The target is a GntR family transcriptional regulator from Actinomycetota.

Target sequence: MNGGVVEIVLSNSSGVPLYEQITSQIRAAILTGQLPEGAPLVSLRQLARDLQVSLITVTRAYNDLAAEELITNVPGKGSYVLPVNRAAAQASARATVRDQLTRTVSTAHTAGLALSDVRDLLEEVWNENQRG

Starting antibody Fv, numbered sequentially along each chain: VH: EVKLHQSGAELVNPGASVKISCKAPGYILGFLAIEWVKQRPGHGLEWIGEIRLLSGKTNYNEKFKDKATFTADTSSNTAYMQLSSLTSDDSAVYYCAKGRASYWGQGTTVTVSS VL: DIELTQSPSSMYASLGERVTITCKASQDIDDWLNWFQQKPGKSPKTLIYHADNLDDGVPSRFSGSGSGQDYSLIISSLEFEDMGIYYCLQNYKTPFTFGGGTKLELK

Computed backbone of the complex, before any changes:
């Protein structure tokens, strides 16, 4: 694997705010080990230019990652990846997925979808999103 | 400063193929797609397509899908574009770029002899 | 494909003059519009990204404006080094597409 190299792909049509798209992809890279503990992140300005988004957008993303204790922002020095407790991170991710599924199931019930319909959709979405 | 470095000029015969390289510096984080662009007088600039260096995933402009083939070598951060079945219409300067066409290589002139 | 119509195709301007170049997209491109400059024999150099963001190292006399389908590049006070060809580019949706260019020459 190309250690310390992470691709971020932004979608104009996803309905997800750009800062959240950035946050989720960096979080995934940290949790999978693509960005190892202690790795420096690229500067806010460089990432904003690379992604063609405002500095405010990137700043929001980095601040959200810091609030999640995935990175630390060191004034005058930059941002760095923090050690990851993978068991705790996975448990937290599982709780988030469960919460999202709860909302999805509620929508499906309102629309009259059967469990088999939802299962088929889940498999379809899973296969479409295997690499982000 | 980040620089994309392209292979040198090519003089080729009609019907042949040519392969142009584009070396990108390694980034820890960012958008790692390499865009390919054709420029010739009277036809402006045309986006040929892109390749994502890490995954190798390609997206071709339909106009060029039977002309251009993209590959990448992730160990060297190098993208390649092969142009096949060359005609005089393929004579142009070809650029690679990154960051959704924000950072450009120096260009590679391809001349197809008539 | 998203078509970009750039105006004018060429122009002469005097040093110190305010210059405006326009780019109209065939559909809303949500500010995903770049401006770049190309000098003879040189590769493109981005000036403005995402409609109005000045790229690093670009003089502050350059600015971008617009939204939706209508965008402009403005040079507040033309300098000799600003001669060249200016292009707009949409990177909203593939295939990415370019304006036809504006050749800017000293009067």
């Amino acid at each position: 694997m190309n250690g310390g190299v992470v691709e971020i792909v932004l979608s104009n049509s996803s309905g997800v705010p750009l800062y959240e798209q950035i946050t989720s992809q960096i979080r995934a890279a940290i949790l999978t080990g693509q960005l190892p503990e202690g790795a420096p992140l690229v500067s806010l300005r460089q990432l904003a230019r690379d992604l063609q988004v405002s500095l405010i957008t990137v700043t929001r993303a980095y601040n959200d990652l810091a609030a999640e204790e995935l990175i630390t922002n060191v004034p005058g020095k930059g941002s760095y990846v923090l050690p990851v407790n993978r068991a705790a991170a996975q448990a937290s991710a599982r709780a988030t997925v469960r919460d999202q599924l709860t909302r999805t199931v509620s929508t499906a019930h309102t629309a009259g979808l059967a469990l088999s319909d939802v299962r088929d959709l889940l498999e379809e979405v899973w296969n479409e999103n295997q690499r982000g | 400063e980040v620089k994309l470095h392209q292979s040198g000029a090519e003089l080729v015969n009609p019907g042949a193929s040519v392969k142009i390289s584009c070396k990108a510096p390694g980034y820890i984080l960012g958008f790692l797609a390499i865009e390919w662009v054709k420029q010739r007088p009277g036809h402006g600039l045309e986006w040929i397509g892109e390749i994502r260096l890490l995954s190798g995933k390609t997206n071709y402009n339909e106009k060029f899908k039977d002309k251009a083939t993209f590959t990448a070598d992730t160990s060297s951060n190098t993208a390649y574009m092969q142009l096949s079945s060359l005609t005089s219409d393929d004579s142009a300067v070809y650029y690679c770029a990154k960051g959704r066409a924000s950072y450009w290589g120096q260009g590679t002139t391809v001349t197809v002899s008539s | 494909d998203i078509e970009l119509t750039q105006s004018p195709s060429s122009m002469y301007a005097s040093l110190g003059e305010r210059v405006t170049i326009t780019c109209k997209a065939s559909q809303d491109i949500d500010d995903w519009l770049n401006w770049f400059q190309q000098k003879p024999g040189k590769s493109p150099k981005t000036l403005i990204y995402h409609a109005d963001n000045l790229d690093d190292g670009v003089p502050s006399r350059f600015s971008g404006s617009g939204s939706g389908q209508d965008y402009s590049l403005i040079i507040s006070s033309l300098e000799f080094e600003d001669m060249g060809i200016y292009y707009c580019l949409q990177n909203y949706k593939t295939p990415f597409t370019f304006g036809g260019g504006t050749k800017l020459e000293l009067k």

All structures and binding effects described here are computed, not measured.

## Design 1

VH Y27I and R52E alter CDR-H1 and CDR-H2 of the starting lead, which has no reliable pose from which to assign contacts. The binder carrying them is predicted to underperform the current lead. Its placement is also uncertain, so contacts offer no explanation.

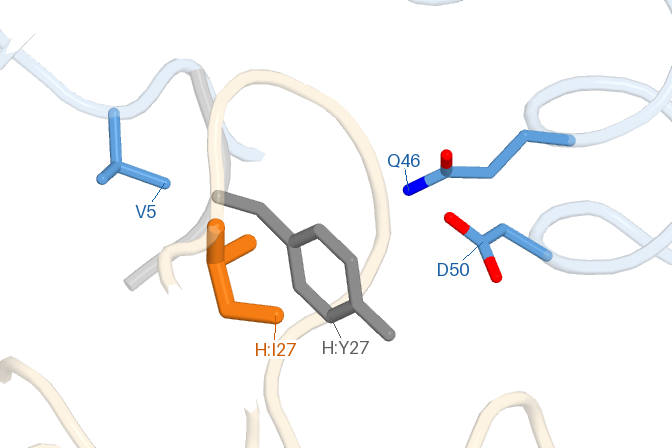
VH Y27I near target V5, Q46 and D50, with the old side chain gray, the new one orange and target residues blue. These views use one predicted model apiece and draw its polar contacts as dashes; the text goes by what most predictions agree on, which may be fewer bonds.

## Design 2

VH R100L (CDR-H3) removes a positive charge, and VL D56E (CDR-L2) lengthens an acid; neither original residue has known contacts. This variant is predicted to bind less avidly than the current lead. Again, no dependable interface emerges to interpret.

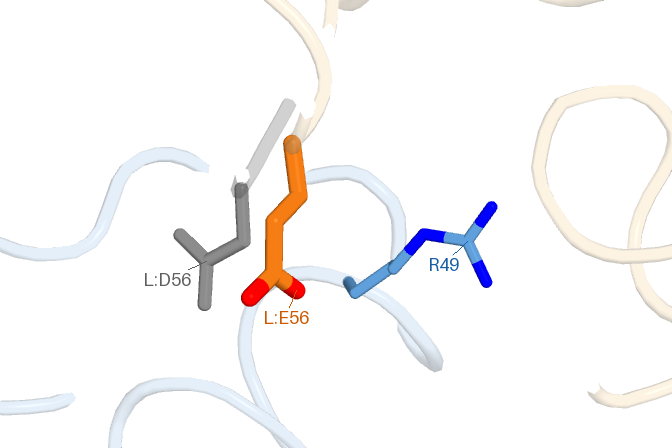
VL D56E near target R49.

## Design 3

VH L54Q makes a CDR-H2 position polar, and VH R100M neutralizes one in CDR-H3, both still without assigned contacts. In silico, the pair looks like a downgrade. The pose remains unresolved, and the starting design stays the lead.

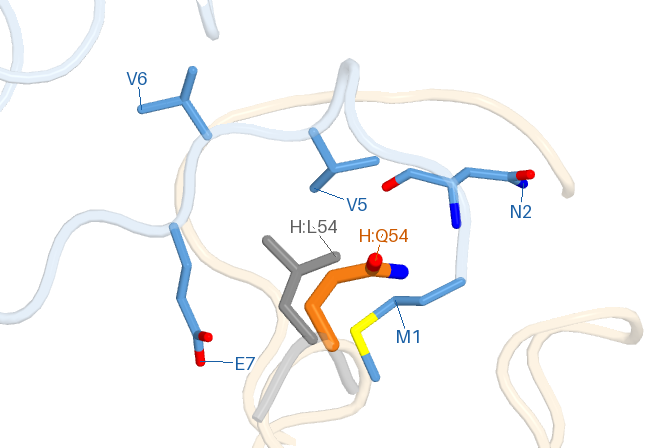
VH L54Q near target V5, V6 and E7.

## Design 4

VH F31N (CDR-H1), VH G99A (CDR-H3) and VL N34T (CDR-L1) replace residues with no established partners. With these in place, predicted binding is stronger, and this design becomes the current lead.

A credible pose appears. VH N31 and A99 rest against target D50, with a backbone hydrogen bond from N31, while VL T34 grazes target Q52. Asparagine plausibly suits this acidic neighbor better than phenylalanine, but no edit is isolated.

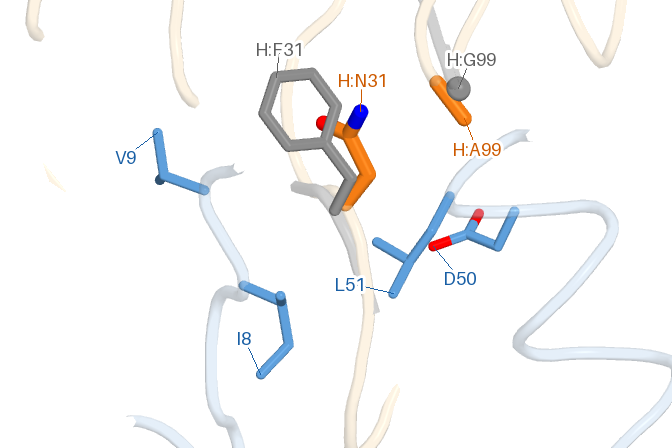
VH F31N and G99A near target I8, V9, D50 and L51.

## Design 5

VL W32F alters a residue that hydrogen-bonds to target N12 and contacts N12, L18 and Q52. VL Y92R (CDR-L3) replaces another that lies against N12 and makes a backbone hydrogen bond to it. The pair is predicted to reduce affinity.

VL R92 still bonds to target N12, but F32 loses its hydrogen bond and its Q52 contact. Phenylalanine's smaller ring, which lacks an NH donor, may contribute.

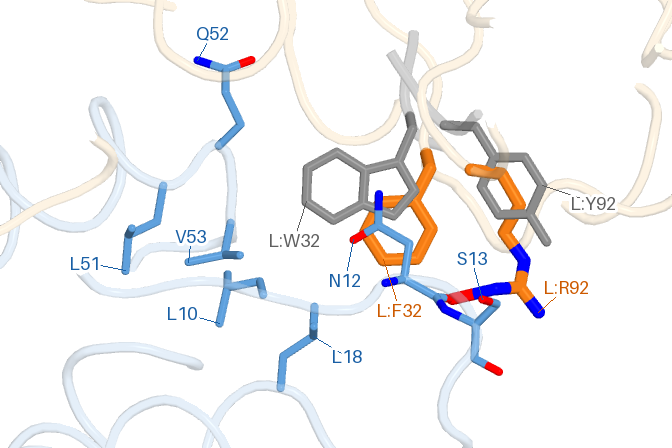
VL W32F and Y92R near target N12, L18 and Q52.

## Design 6

VH G30L changes a glycine that pairs backbone to backbone with target V6 and I8. VL D55N neutralizes a salt-bridge partner of target R49. Computed binding drops sharply.

The binder can no longer be placed reliably. Leucine may crowd the backbone pairing, and asparagine cannot supply the negative charge; either could be responsible.

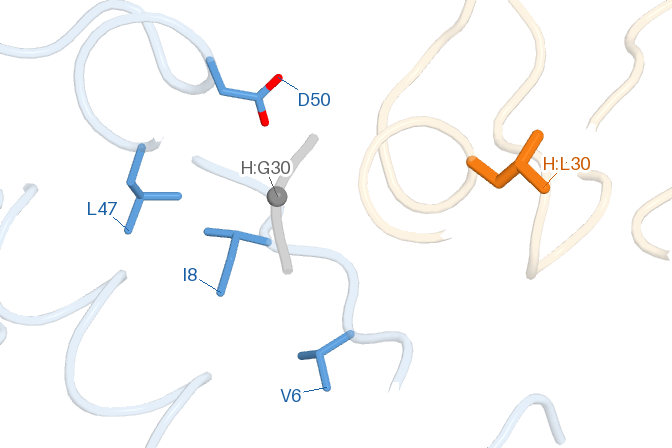
VH G30L overlaid on the current lead's pose, near target V6, I8, L47 and D50.

## Design 7

VH Y27I replaces a tyrosine that contacts and hydrogen-bonds to target D50. VH S102G (CDR-H3) removes a serine bonded to target R49 and Q52. The resulting binder is predicted to outperform the current lead and replaces it.

Both new residues make only glancing contact. However, VL D56 gains a salt bridge and VH Y103 a hydrogen bond to target R49. The smaller residues may let the interface settle better around this arginine.

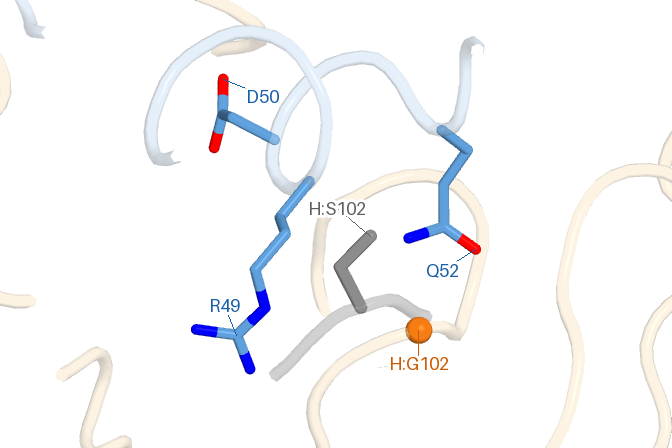
VH S102G near target R49, D50 and Q52.

## Design 8

VH I28K alters a CDR-H1 residue whose backbone hydrogen-bonds to that of target V6. This variant is expected to bind more avidly and becomes the current lead.

The backbone bond persists and nothing new forms, so contacts do not explain the gain. Lysine may simply suit an exposed position better.

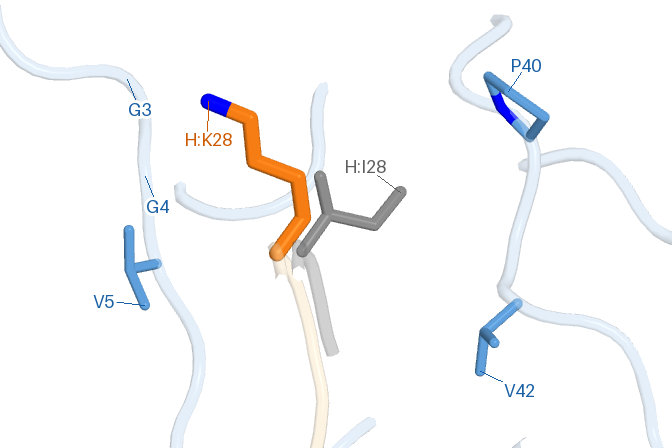
VH I28K near target G4, V5 and V42.

## Design 9

VH Y103T shortens a CDR-H3 residue that lies against target R49 and hydrogen-bonds to it. VL D55E lengthens the acid bridging to the same arginine. Computationally, this looks like a large downgrade.

VH T103 has no stable partner, VL E55 loses the salt bridge, and VL Y49 also lets go of target R49. Losing these grips on the arginine probably matters.

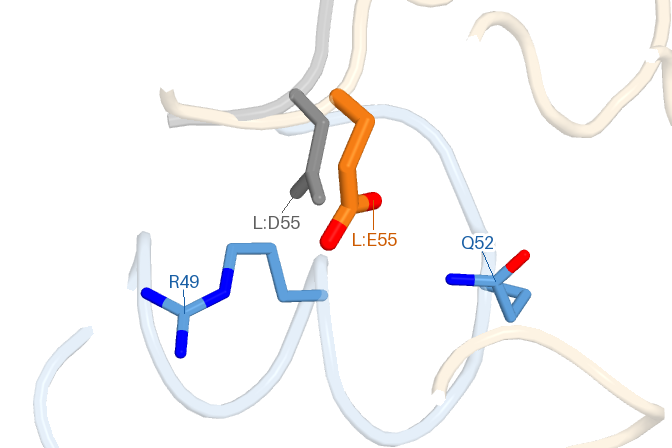
VL D55E near target R49 and Q52.

## Design 10

VH L29D puts an acid in place of a leucine nestled among target V6, I8, I26 and V42. VL Y49S trims a framework tyrosine that covers target R49, Q52 and V53. With both edits, modelled binding is far weaker.

No trustworthy pose remains. Burying a charge in a hydrophobic pocket is probably costly, as is removing the ring, though their shares are unknown.

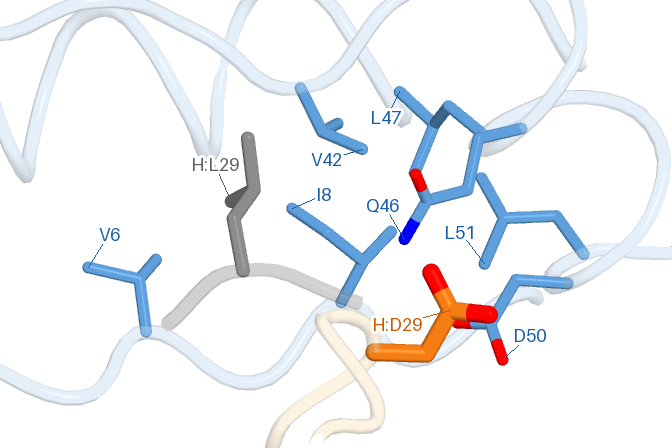
VH L29D overlaid on the current lead's pose, near target V6, I8 and V42.

## Design 11

VH Y103L and VL D55E change the tyrosine and aspartate that hold target R49. They are predicted to reduce affinity greatly.

VH L103 makes no lasting contact, and VL E55 merely brushes target R49 and Q52. As with threonine, leucine apparently cannot replace the tyrosine's ring and hydroxyl, although D55E confounds both comparisons.

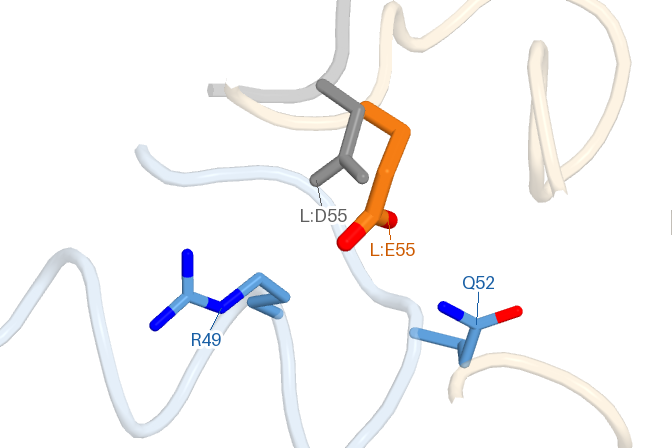
VL D55E near target R49 and Q52.

## Design 12

VH G102S restores serine where glycine only skims target Q52. Predicted binding goes down.

Serine hydrogen-bonds to target Q52 and the R49 backbone, but VL D56 loses its salt bridge to R49 and VL W32 its contact with target V53. This single reversion supports glycine's contribution to design 7 and suggests that added hydrogen bonds can cost better contacts nearby.

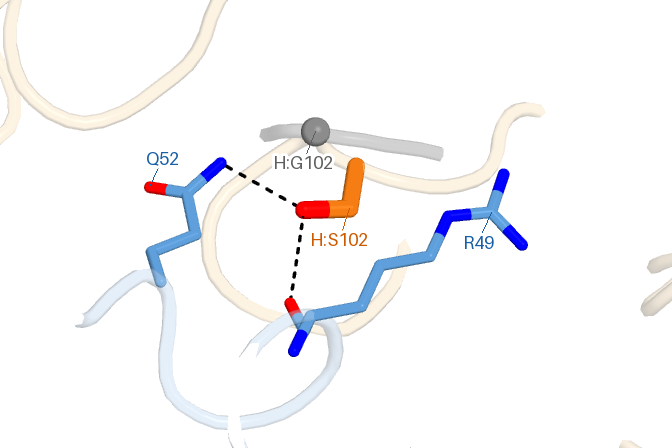
VH G102S near target R49 and Q52.

## Design 13

VH G30E adds a side chain to the glycine paired with target V6 and I8. VH L54M changes a leucine at the fringe of target V5 and E7. This binder is predicted to fall far short of the current lead.

Its pose becomes indeterminate. Chemically dissimilar replacements of VH G30 have now both accompanied this result, suggesting little room for a side chain, though neither was tried alone.

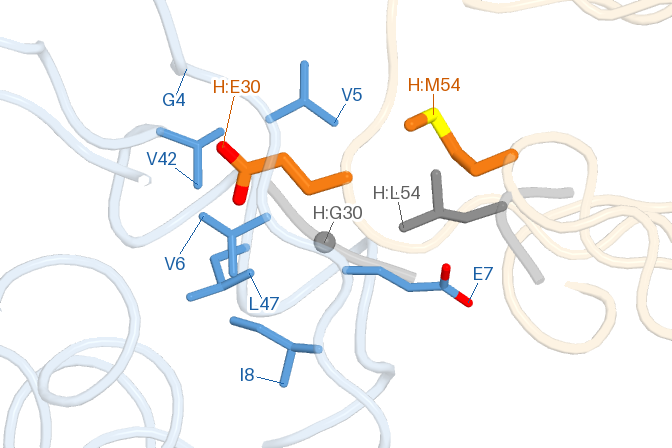
VH G30E and L54M near target V5, V6, E7 and I8.

## Design 14

VH A99Q enlarges an alanine resting on target D50. VL W32H shrinks the ring that spans target N12, L18, Q52 and V53 and hydrogen-bonds to N12. The variant is expected to bind much less avidly.

VL H32 retains only target N12. VH Q99 still touches target D50, but the salt bridges from VH K98 to D50 and VL D56 to target R49 disappear. Reduced ring coverage and crowding by glutamine may both contribute.

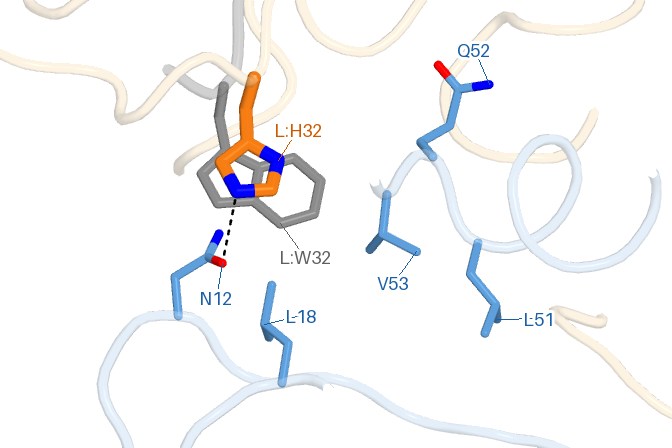
VL W32H near target N12, L18, Q52 and V53.

## Design 15

VL N53S shortens a CDR-L2 residue that contacts target S54. In silico, the edit looks neutral, and the current lead is kept.

Serine scarcely reaches target S54, while VL Y49 and H50 pick up target A48 and V53, respectively. These may offset the loss, or the original contact may matter little.

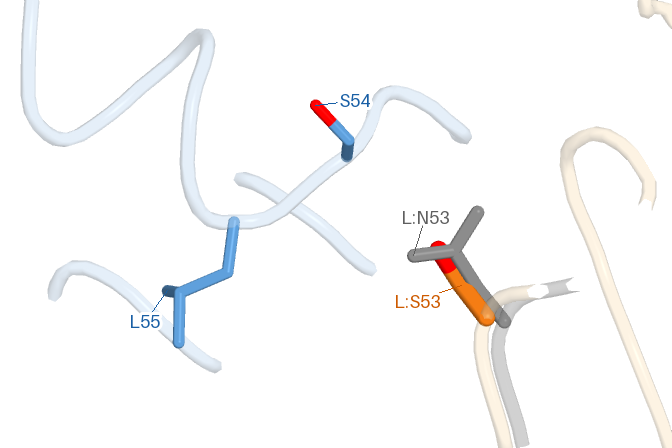
VL N53S near target S54 and L55.

## Design 16

VH A99G removes the methyl group against target D50, and VL D55E extends the acid paired with target R49. With these in place, computed binding is weaker.

VH G99 only grazes target D50, so lost packing is a plausible cause. VL E55 keeps its salt bridge here, with VH Y103 present, suggesting that the larger losses in designs 9 and 11 involve the tyrosine.

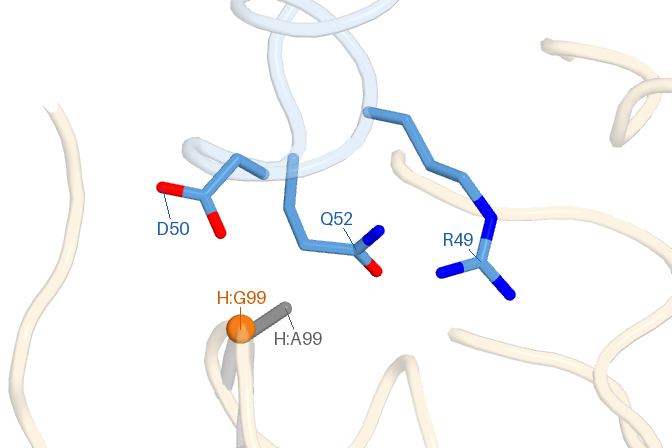
VH A99G near target R49, D50 and Q52.

## Design 17

VH K57R (CDR-H2) and A101L (CDR-H3) enlarge residues with no persistent target contact. The pair is predicted to enhance affinity, and this design becomes the current lead.

The contacts do not account for this: VH L101 remains unengaged, VH R57 approaches the like-charged target R131, and VH R100 loses contact with target Q52.

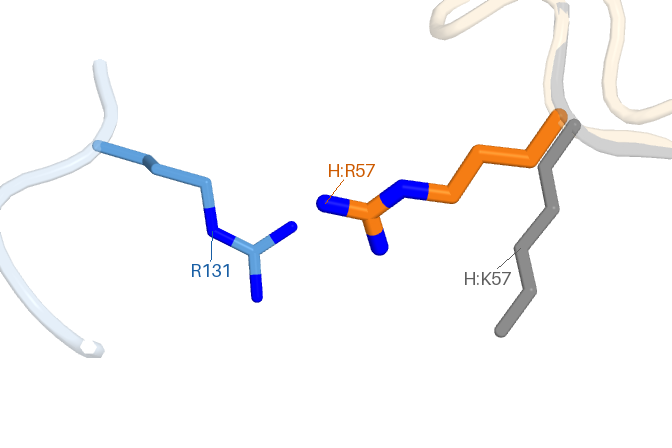
VH K57R near target R131.

## Final design and target preferences

Design 17 is the best overall, with a confidently modelled interface and far stronger predicted binding than the start. It carries VH Y27I, I28K, F31N, K57R, G99A, A101L and S102G, plus VL N34T.

Final sequence: VH: EVKLHQSGAELVNPGASVKISCKAPGIKLGNLAIEWVKQRPGHGLEWIGEIRLLSGRTNYNEKFKDKATFTADTSSNTAYMQLSSLTSDDSAVYYCAKARLGYWGQGTTVTVSS VL: DIELTQSPSSMYASLGERVTITCKASQDIDDWLTWFQQKPGKSPKTLIYHADNLDDGVPSRFSGSGSGQDYSLIISSLEFEDMGIYYCLQNYKTPFTFGGGTKLELK

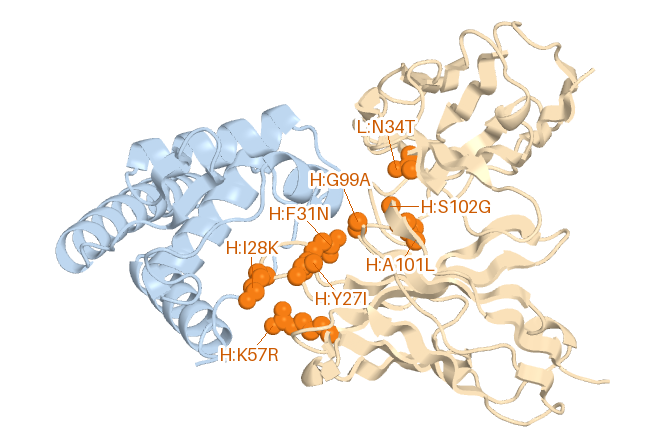
The final complex, with the target pale blue, the binder pale orange and side chains that differ from the start as orange spheres.

The predictions favor a CDR-H1 that pairs its backbone with target V6 and I8, with lysine at VH 28, glycine at VH 30 and hydrophobic VH L29 among target V6, I8, I26 and V42. Alongside, VH R52 forms a salt bridge with target E7.

On the target's helix, R49 is best met by the acids VL D55 and D56 and the aromatic rings of VH Y103 and VL Y49. Target D50 takes a positive charge from VH K98 and close packing from VH N31 and A99. Around target N12, the predictions favor the broad, hydrogen-bonding ring of VL W32, supported by VL Y92.

Serine at VH 102 is disfavored relative to glycine, whereas VL 53 tolerates it. Evidence from paired edits also argues against charge at VH 29, bulk at VH 30 or 99, neutralizing VL D55, and shrinking VL W32, VL Y49 or VH Y103.